Interviewer: The target is an ABM domain-containing protein from Leptospira. Which site are we looking at?

Designer: A stretch of beta strand and the helical surface beside it. All structures and binding outcomes here are computed, not measured.

Interviewer: The target sequence is: MIESLKQVGQELLTLESLPTSTAVEVAIVTCESSNLEHYHEMRKKMLPILKTQKGFLAWRAFQSKTTEGVMMDLLYWEQVEDCHEAGKNLQNTETGKEFFGLMKQTLVFELFERQAL

The starting 68-residue minibinder is: MTEEEVIEELKEMQSYFPALKDDENLRIDPAPADDPDEYLFYVKAKSGLYQFIYSKKGYLLKIRLLAQ

Predicted complex (target, then binder):
Amino acid sequence: MIESLKQVGQELLTLESLPTSTAVEVAIVTCESSNLEHYHEMRKKMLPILKTQKGFLAWRAFQSKTTEGVMMDLLYWEQVEDCHEAGKNLQNTETGKEFFGLMKQTLVFELFERQAL
Amino acid sequence: MTEEEVIEELKEMQSYFPALKDDENLRIDPAPADDPDEYLFYVKAKSGLYQFIYSKKGYLLKIRLLAQ
């Protein structure tokens, strides 16, 4: 019933379809204006790596419409622990370090529990 | 993990995390956390004053920019 929603590599998941136990990782950071394209290129390189991590469900990427250089990334995980483990794994990779190295300031980093409506 | 071990991991972020990078005056000030299973640090860097929260297992839980 819900198992088809965990096939992240084949289709976009709807937020209404995710379990309420889903952890939502929120990162809002600043990025130098000269690095905006590089930031998004690193998102593309990180995505296949994230798809190999236990519990990864989806990534939704945003750029602020009103403040240049402000980026928001929402990552969806089956459990908070999966997010924590993936973070440790990725910080030790060259790709992860390059991506994190584009983050000038971290305005918000926090995990949220999805609330059903 | 001990508080000291978490501080060392926080310092290692300086090698790749630009908000903290190359800051000879970086200050990491532990403070009492509301949750007994967490470590709270106030981190003063060139880029700003931050709140960092870790679990006692060493997982980074939260970062908030408090002031520039």
């Amino acid at each position: 019933m819900i198992e088809s929603l965990k096939q992240v590599g084949q289709e976009l998941l709807t937020l209404e379809s995710l379990p309420t136990s889903t952890a939502v990782e929120v990162a809002i950071v600043t990025c130098e204006s000269s690095n905006l394209e590089h930031y998004h290129e690193m998102r593309k390189k990180m995505l296949p790596i994230l798809k190999t991590q236990k519990g990864f469900l989806a990534w939704r990427a945003f750029q602020s419409k009103t403040t240049e250089g402000v980026m928001m990334d929402l990552l969806y995980w089956e459990q908070v622990e999966d997010c924590h483990e993936a973070g440790k794994n990725l910080q030790n990779t060259e790709t992860g370090k390059e991506f994190f190295g584009l983050m000038k300031q971290t305005l918000v980093f926090e995990l949220f529990e999805r609330q059903a409506l | 993990m001990t508080e000291e071990e978490v501080i060392e991991e926080l310092k290692e972020m300086q090698s790749y995390f630009p908000a903290l990078k190359d800051d000879e005056n970086l200050r990491i000030d532990p403070a009492p956390a509301d949750d007994p299973d967490e470590y709270l640090f106030y981190v003063k860097a060139k880029s700003g004053l931050y709140q960092f929260i870790y679990s006692k297992k060493g997982y980074l839980l939260k970062i908030r920019l408090l002031a520039q």

The first trial swaps binder residues Ala19Thr and Leu60Phe in loops, and Ile63Lys in strand 4. The start has no reliable pose, so their original contacts are unknown. Any binding penalty?

Designer: Yes, a predicted penalty. The variant has no reliable pose either, so contacts can't explain it.

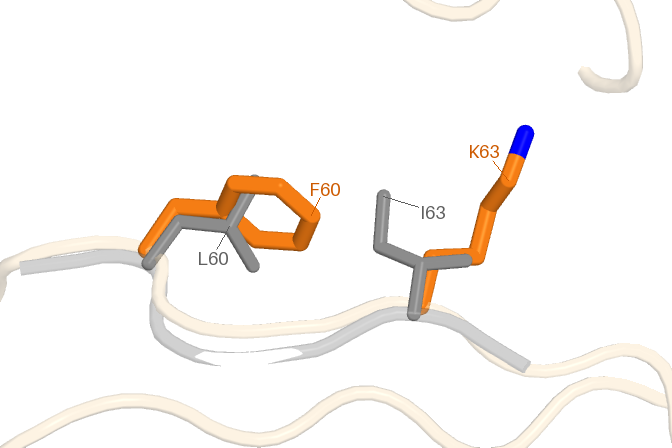
Ile63Lys and Leu60Phe, old binder overlaid on the new pose, with old side chains gray, new ones orange and target residues, wherever drawn, blue. These views use one predicted model apiece and draw its polar contacts as dashes; a bond that most other predictions lack is treated as absent in the text.

Interviewer: Can I order Ile63Glu alone without worrying about losing binding?

Designer: Yes, predicted binding holds about steady. Glu63 touches target Thr106 and Phe109 and pairs backbones with Phe109, but without a clear gain, we keep the start.

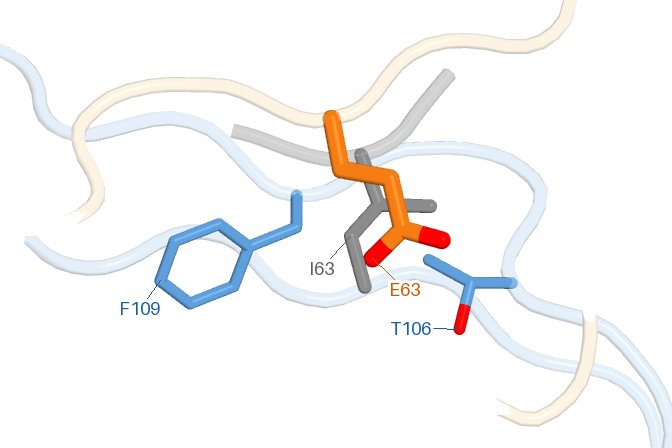
Ile63Glu with target Thr106 and Phe109.

Interviewer: Does Ile63Tyr, with the loop swap Tyr59Gln, strengthen or weaken the complex?

Designer: Weakens it, in the prediction. No dependable pose emerges, and neither swap can be singled out.

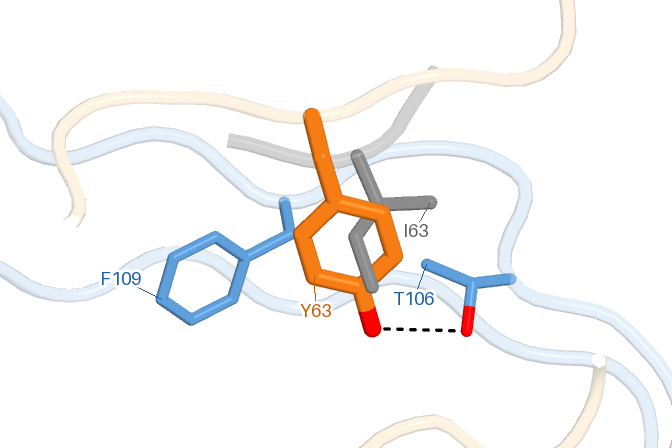
Ile63Tyr with target Thr106 and Phe109.

Interviewer: Take Gln14Leu and Tyr16Val in helix 1, plus Leu20Phe in a loop. Does that variant lose affinity?

Designer: No, predicted affinity rises greatly, making this the best design so far. Val16 rests against target Phe100, while Leu14 and Phe20 make no lasting target contact. Compact, nonpolar valine may suit that aromatic ring, though the other swaps could help by shaping the binder.

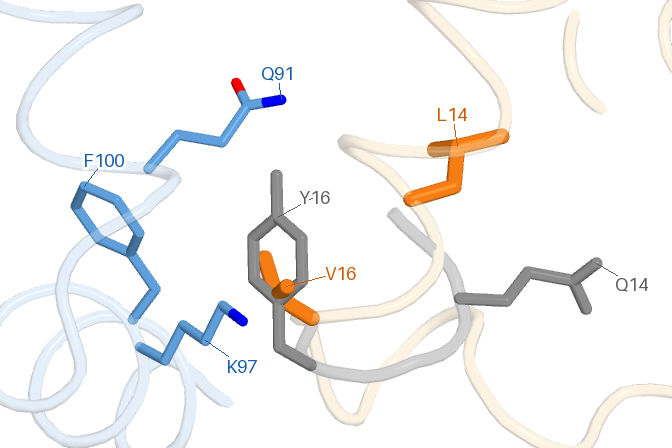
Tyr16Val and Gln14Leu with target Gln91, Lys97 and Phe100.

Interviewer: In that design, binder Leu60 lies against target Phe109. Is Leu60Phe worth synthesizing for tighter binding?

Designer: No, it's predicted to bind far worse. The pose becomes uncertain, perhaps because a rigid ring fits poorly where leucine sat.

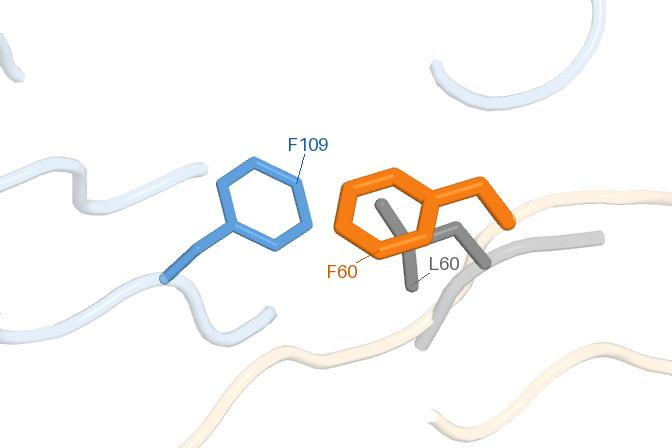
Leu60Phe with target Phe109.

Interviewer: Binder Met13, in helix 1, grazes target Gln91. In strand 4, Leu61 touches target His84, and Leu65 packs and pairs backbones with target Leu107. Any penalty from Met13Ile, Leu61Pro and Leu65Gly?

Designer: Yes, a large predicted penalty, with no trustworthy pose. Proline lacks a backbone hydrogen-bond donor and glycine adds flexibility, so either could undermine the strand.

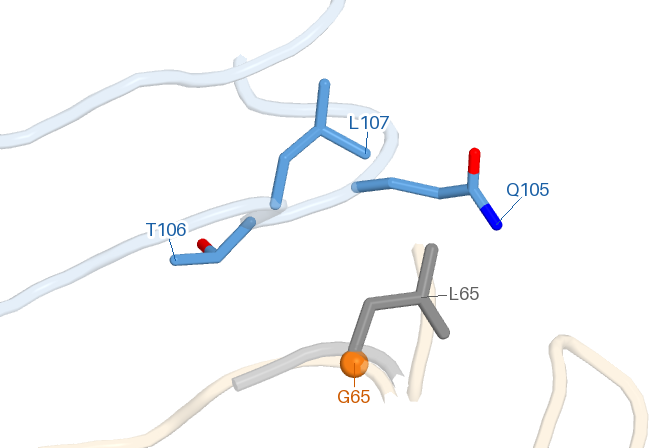
Leu65Gly overlaid on the earlier pose, with target Gln105, Thr106 and Leu107.

Interviewer: Binder Tyr59 touches target His84, Glu85 and Lys88, hydrogen-bonding to Glu85. Lys62, in strand 4, meets target Glu110. Can I safely order Tyr59Phe and Lys62Phe together with Leu65Val?

Designer: No, binding is expected to drop sharply, and the pose is unresolved. Losing tyrosine's hydroxyl could matter, but so could either accompanying swap.

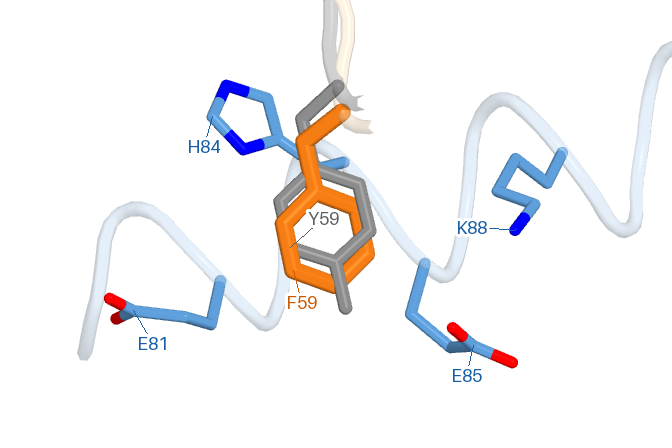
Tyr59Phe with target Glu81, His84, Glu85 and Lys88.

Interviewer: Binder Ile63 now touches target Thr106 and Phe109, pairing backbones with the latter. Does Ile63Glu strengthen or weaken this complex?

Designer: Strengthens it greatly in the prediction, so it's carried forward. Glu63 keeps the Thr106 contact and backbone bond but stops packing against Phe109. Binder Tyr50 gains contact with target Gln105, and Gly58 bonds to target His84. Binder Tyr59 trades its Glu85 bond and Lys88 contact for target Val80. The binder seems to resettle, a benefit that apparently depends on the earlier swaps, since Ile63Glu made little difference to the start.

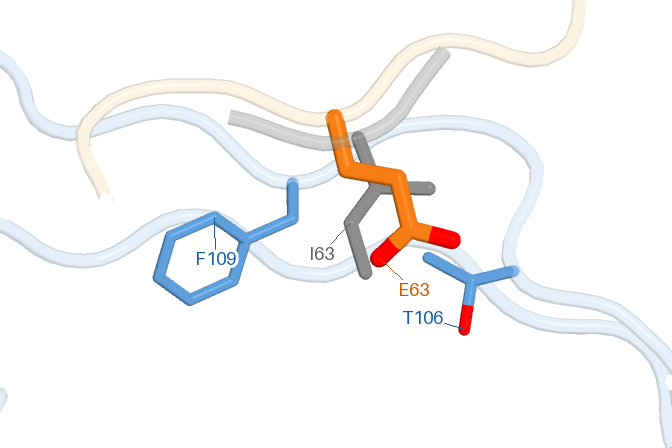
Ile63Glu with target Thr106 and Phe109.

Interviewer: Binder Asp29, in strand 1, has no consistent target contact. Does Asp29Tyr lose affinity?

Designer: Yes, much predicted affinity is lost. Tyr29 makes no stable contact either, yet binder Tyr50 and Leu65 stop packing against target Gln105, suggesting an indirect effect.

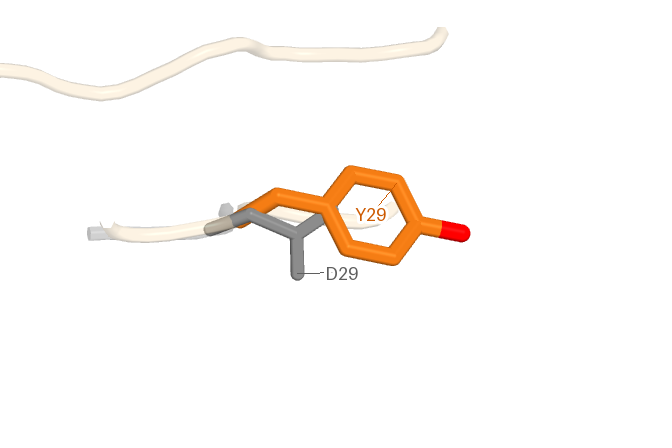
Asp29Tyr, with no target residue close enough to draw.

Interviewer: Binder Ala19 only brushes target Lys104. Is Ala19Met worth making for tighter binding?

Designer: No, modelled binding is far worse. Met19 reaches target Met103 through Thr106, but binder Pro18 loses target Met103, and binder Ser47 and Tyr50 lose hydrogen bonds to target Gln105. The longer side chain may displace more useful contacts.

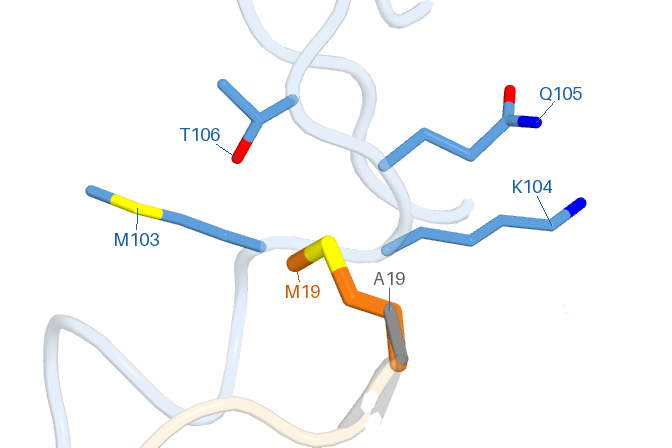
Ala19Met with target Met103, Lys104, Gln105 and Thr106.

Interviewer: Binder Gly58, in a loop, hydrogen-bonds through its backbone to target His84. Any penalty from Gly58Asn?

Designer: Yes, a heavy computed penalty. No convincing pose remains, perhaps because the loop needs glycine's small size or backbone freedom.

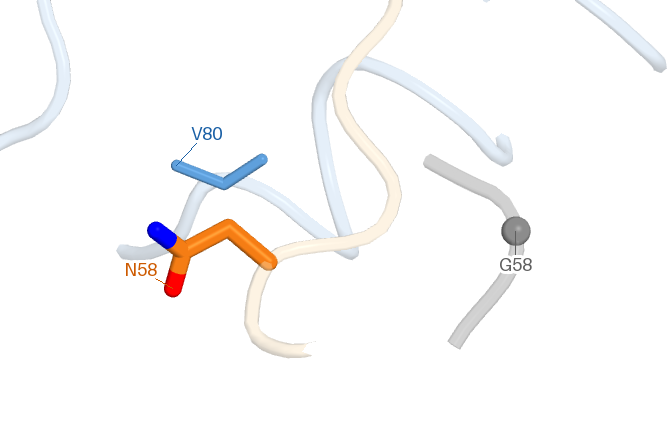
Gly58Asn overlaid on the earlier pose, with target Val80.

Interviewer: Binder Met13 still skims target Gln91, and Lys62 touches target Glu110. Can I order Met13Tyr with Lys62Ala without losing binding?

Designer: Yes, binding is predicted to improve, and this becomes the best design so far. Tyr13 and Ala62 keep those same contacts, while binder Gly58 loses its bond to target His84. The contacts don't explain the gain, and neither swap is isolated.

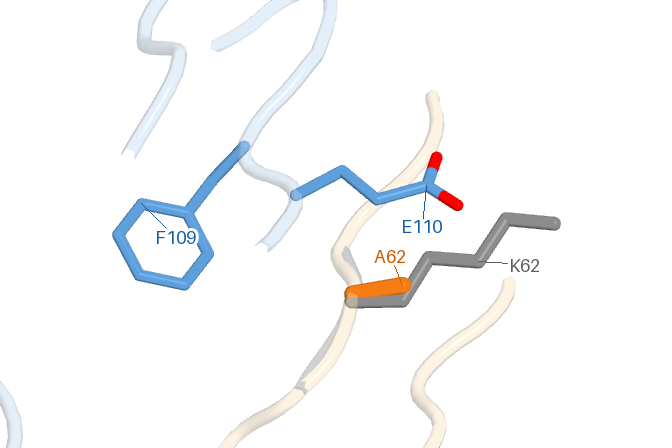
Lys62Ala with target Phe109 and Glu110.

Interviewer: Binder Glu12, in helix 1, forms a salt bridge with target Lys88, and Leu60 still meets target Phe109. Do Glu12Asp and Leu60Glu strengthen or weaken the complex?

Designer: They're predicted to weaken it greatly. Asp12 loses the bridge and just grazes target Gln91, while binder Glu60 and Glu63 touch Phe109. Aspartate may be too short, and a charge may suit that ring poorly.

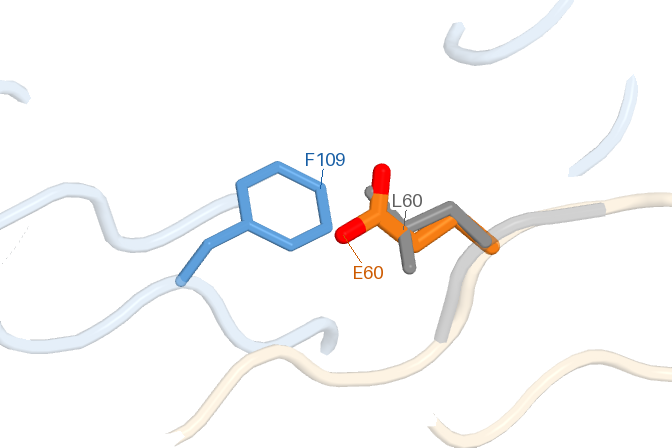
Leu60Glu with target Phe109.

Interviewer: Binder Glu9, in helix 1, also bridges to target Lys88, and Leu61 pairs backbones with target Leu111. Does Glu9Tyr with Leu61Trp lose affinity?

Designer: Yes, predicted affinity falls steeply, leaving no reliable pose. The lost charge, tryptophan's bulk or both could be responsible.

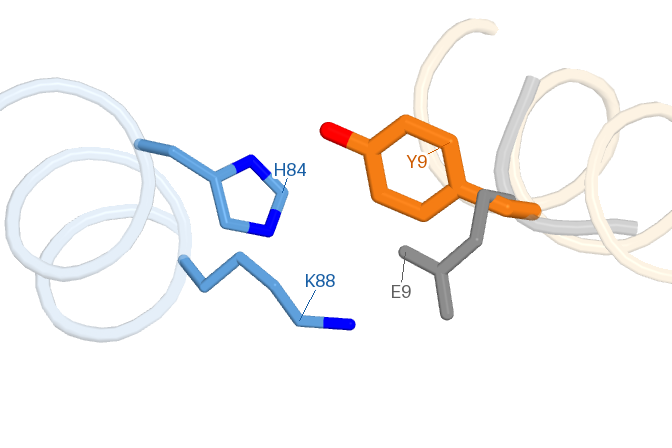
Glu9Tyr overlaid on the earlier pose, with target His84 and Lys88.

Interviewer: Binder Leu60 touches target Phe109, Arg64 in strand 4 forms a salt bridge with target Glu110, and Leu65 contacts target Gln105 and Leu107. Is combining Leu60Tyr, Arg64Val and Leu65Val worthwhile for tighter binding?

Designer: No, expected binding is far worse, and the pose is uncertain. A ring at position 60 may again fit poorly, though this also removes a charge and shortens a packing side chain.

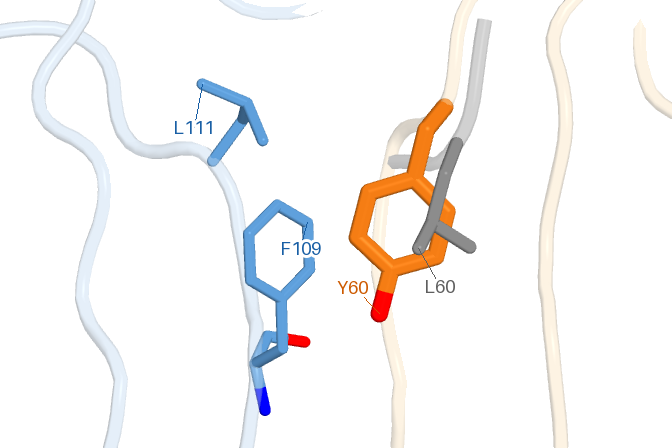
Leu60Tyr overlaid on the earlier pose, with target Phe109 and Leu111.

Interviewer: Binder Lys46, in a loop, has no persistent target contact. Any penalty from Lys46Glu?

Designer: None predicted, and no bonus either, so Lys46 stays. Glu46 doesn't engage the target either, which may be why reversing the charge is tolerated.

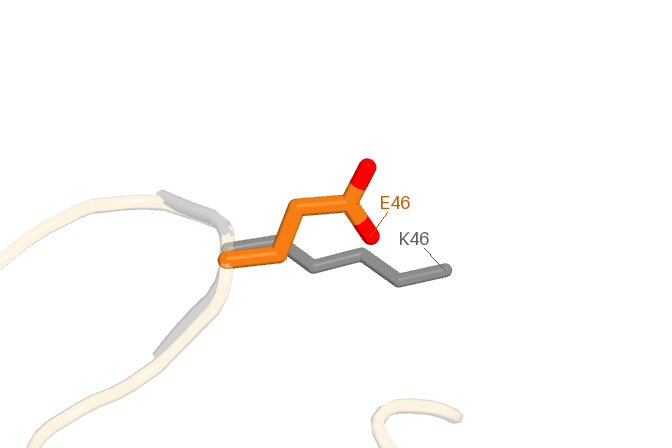
Lys46Glu, with no target residue close enough to draw.

Interviewer: Binder Ala62 sits against target Glu110. Can I order Ala62Asn without worry?

Designer: No, predicted binding drops. Asn62 hydrogen-bonds to target Glu110 and the Phe109 backbone, but those bonds may not repay the cost of shedding water.

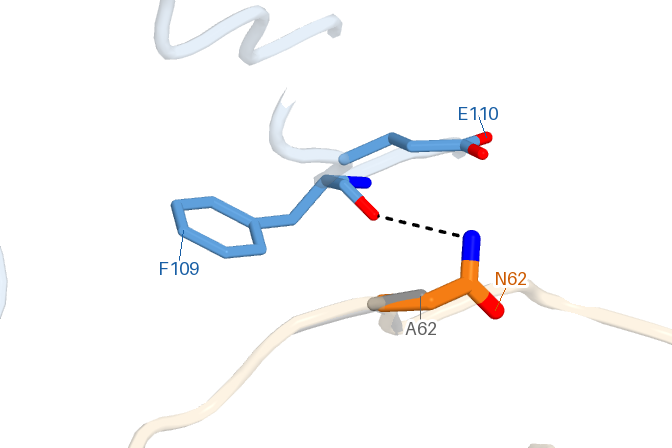
Ala62Asn with target Phe109 and Glu110.

Interviewer: Which design is best overall?

Designer: The one carrying Met13Tyr, Gln14Leu, Tyr16Val, Leu20Phe, Lys62Ala and Ile63Glu. It's predicted to bind far better than the start, with a confidently modelled interface.

Its sequence is: MTEEEVIEELKEYLSVFPAFKDDENLRIDPAPADDPDEYLFYVKAKSGLYQFIYSKKGYLLAERLLAQ

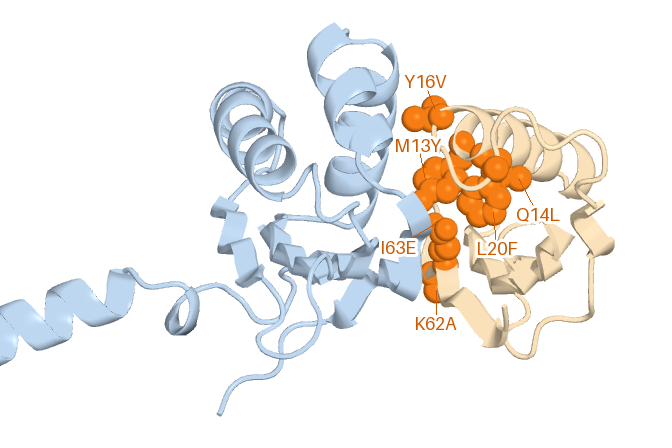
The final complex, target pale blue and binder pale orange, with side chains that differ from the start as orange spheres.

Interviewer: What does this target want from a binder?

Designer: The predictions favor strand pairing, with binder Leu61, Glu63 and Leu65 bonding backbone to backbone with target Leu111, Phe109 and Leu107. Alongside, they favor leucine at 60 against target Phe109, alanine over asparagine at 62, and, in this setting, glutamate over isoleucine at 63.

Nonpolar binder residues Val16, Phe17 and Pro18 cover target Phe100, Gly101 and Met103, while aromatic Tyr59 lies on target Val80, Glu81 and His84. Charges are matched, with binder Glu9 and Glu12 facing target Lys88, and binder Arg64 facing target Glu110. Binder Tyr50, Gln68 and the Ser47 backbone hydrogen-bond to target Gln105.

The predictions disfavor phenylalanine at binder position 60, methionine at 19, asparagine at 58 and tyrosine at 29, along with combinations that remove salt bridges or put proline and glycine in the pairing strand. Extra contacts alone don't guarantee better predicted binding.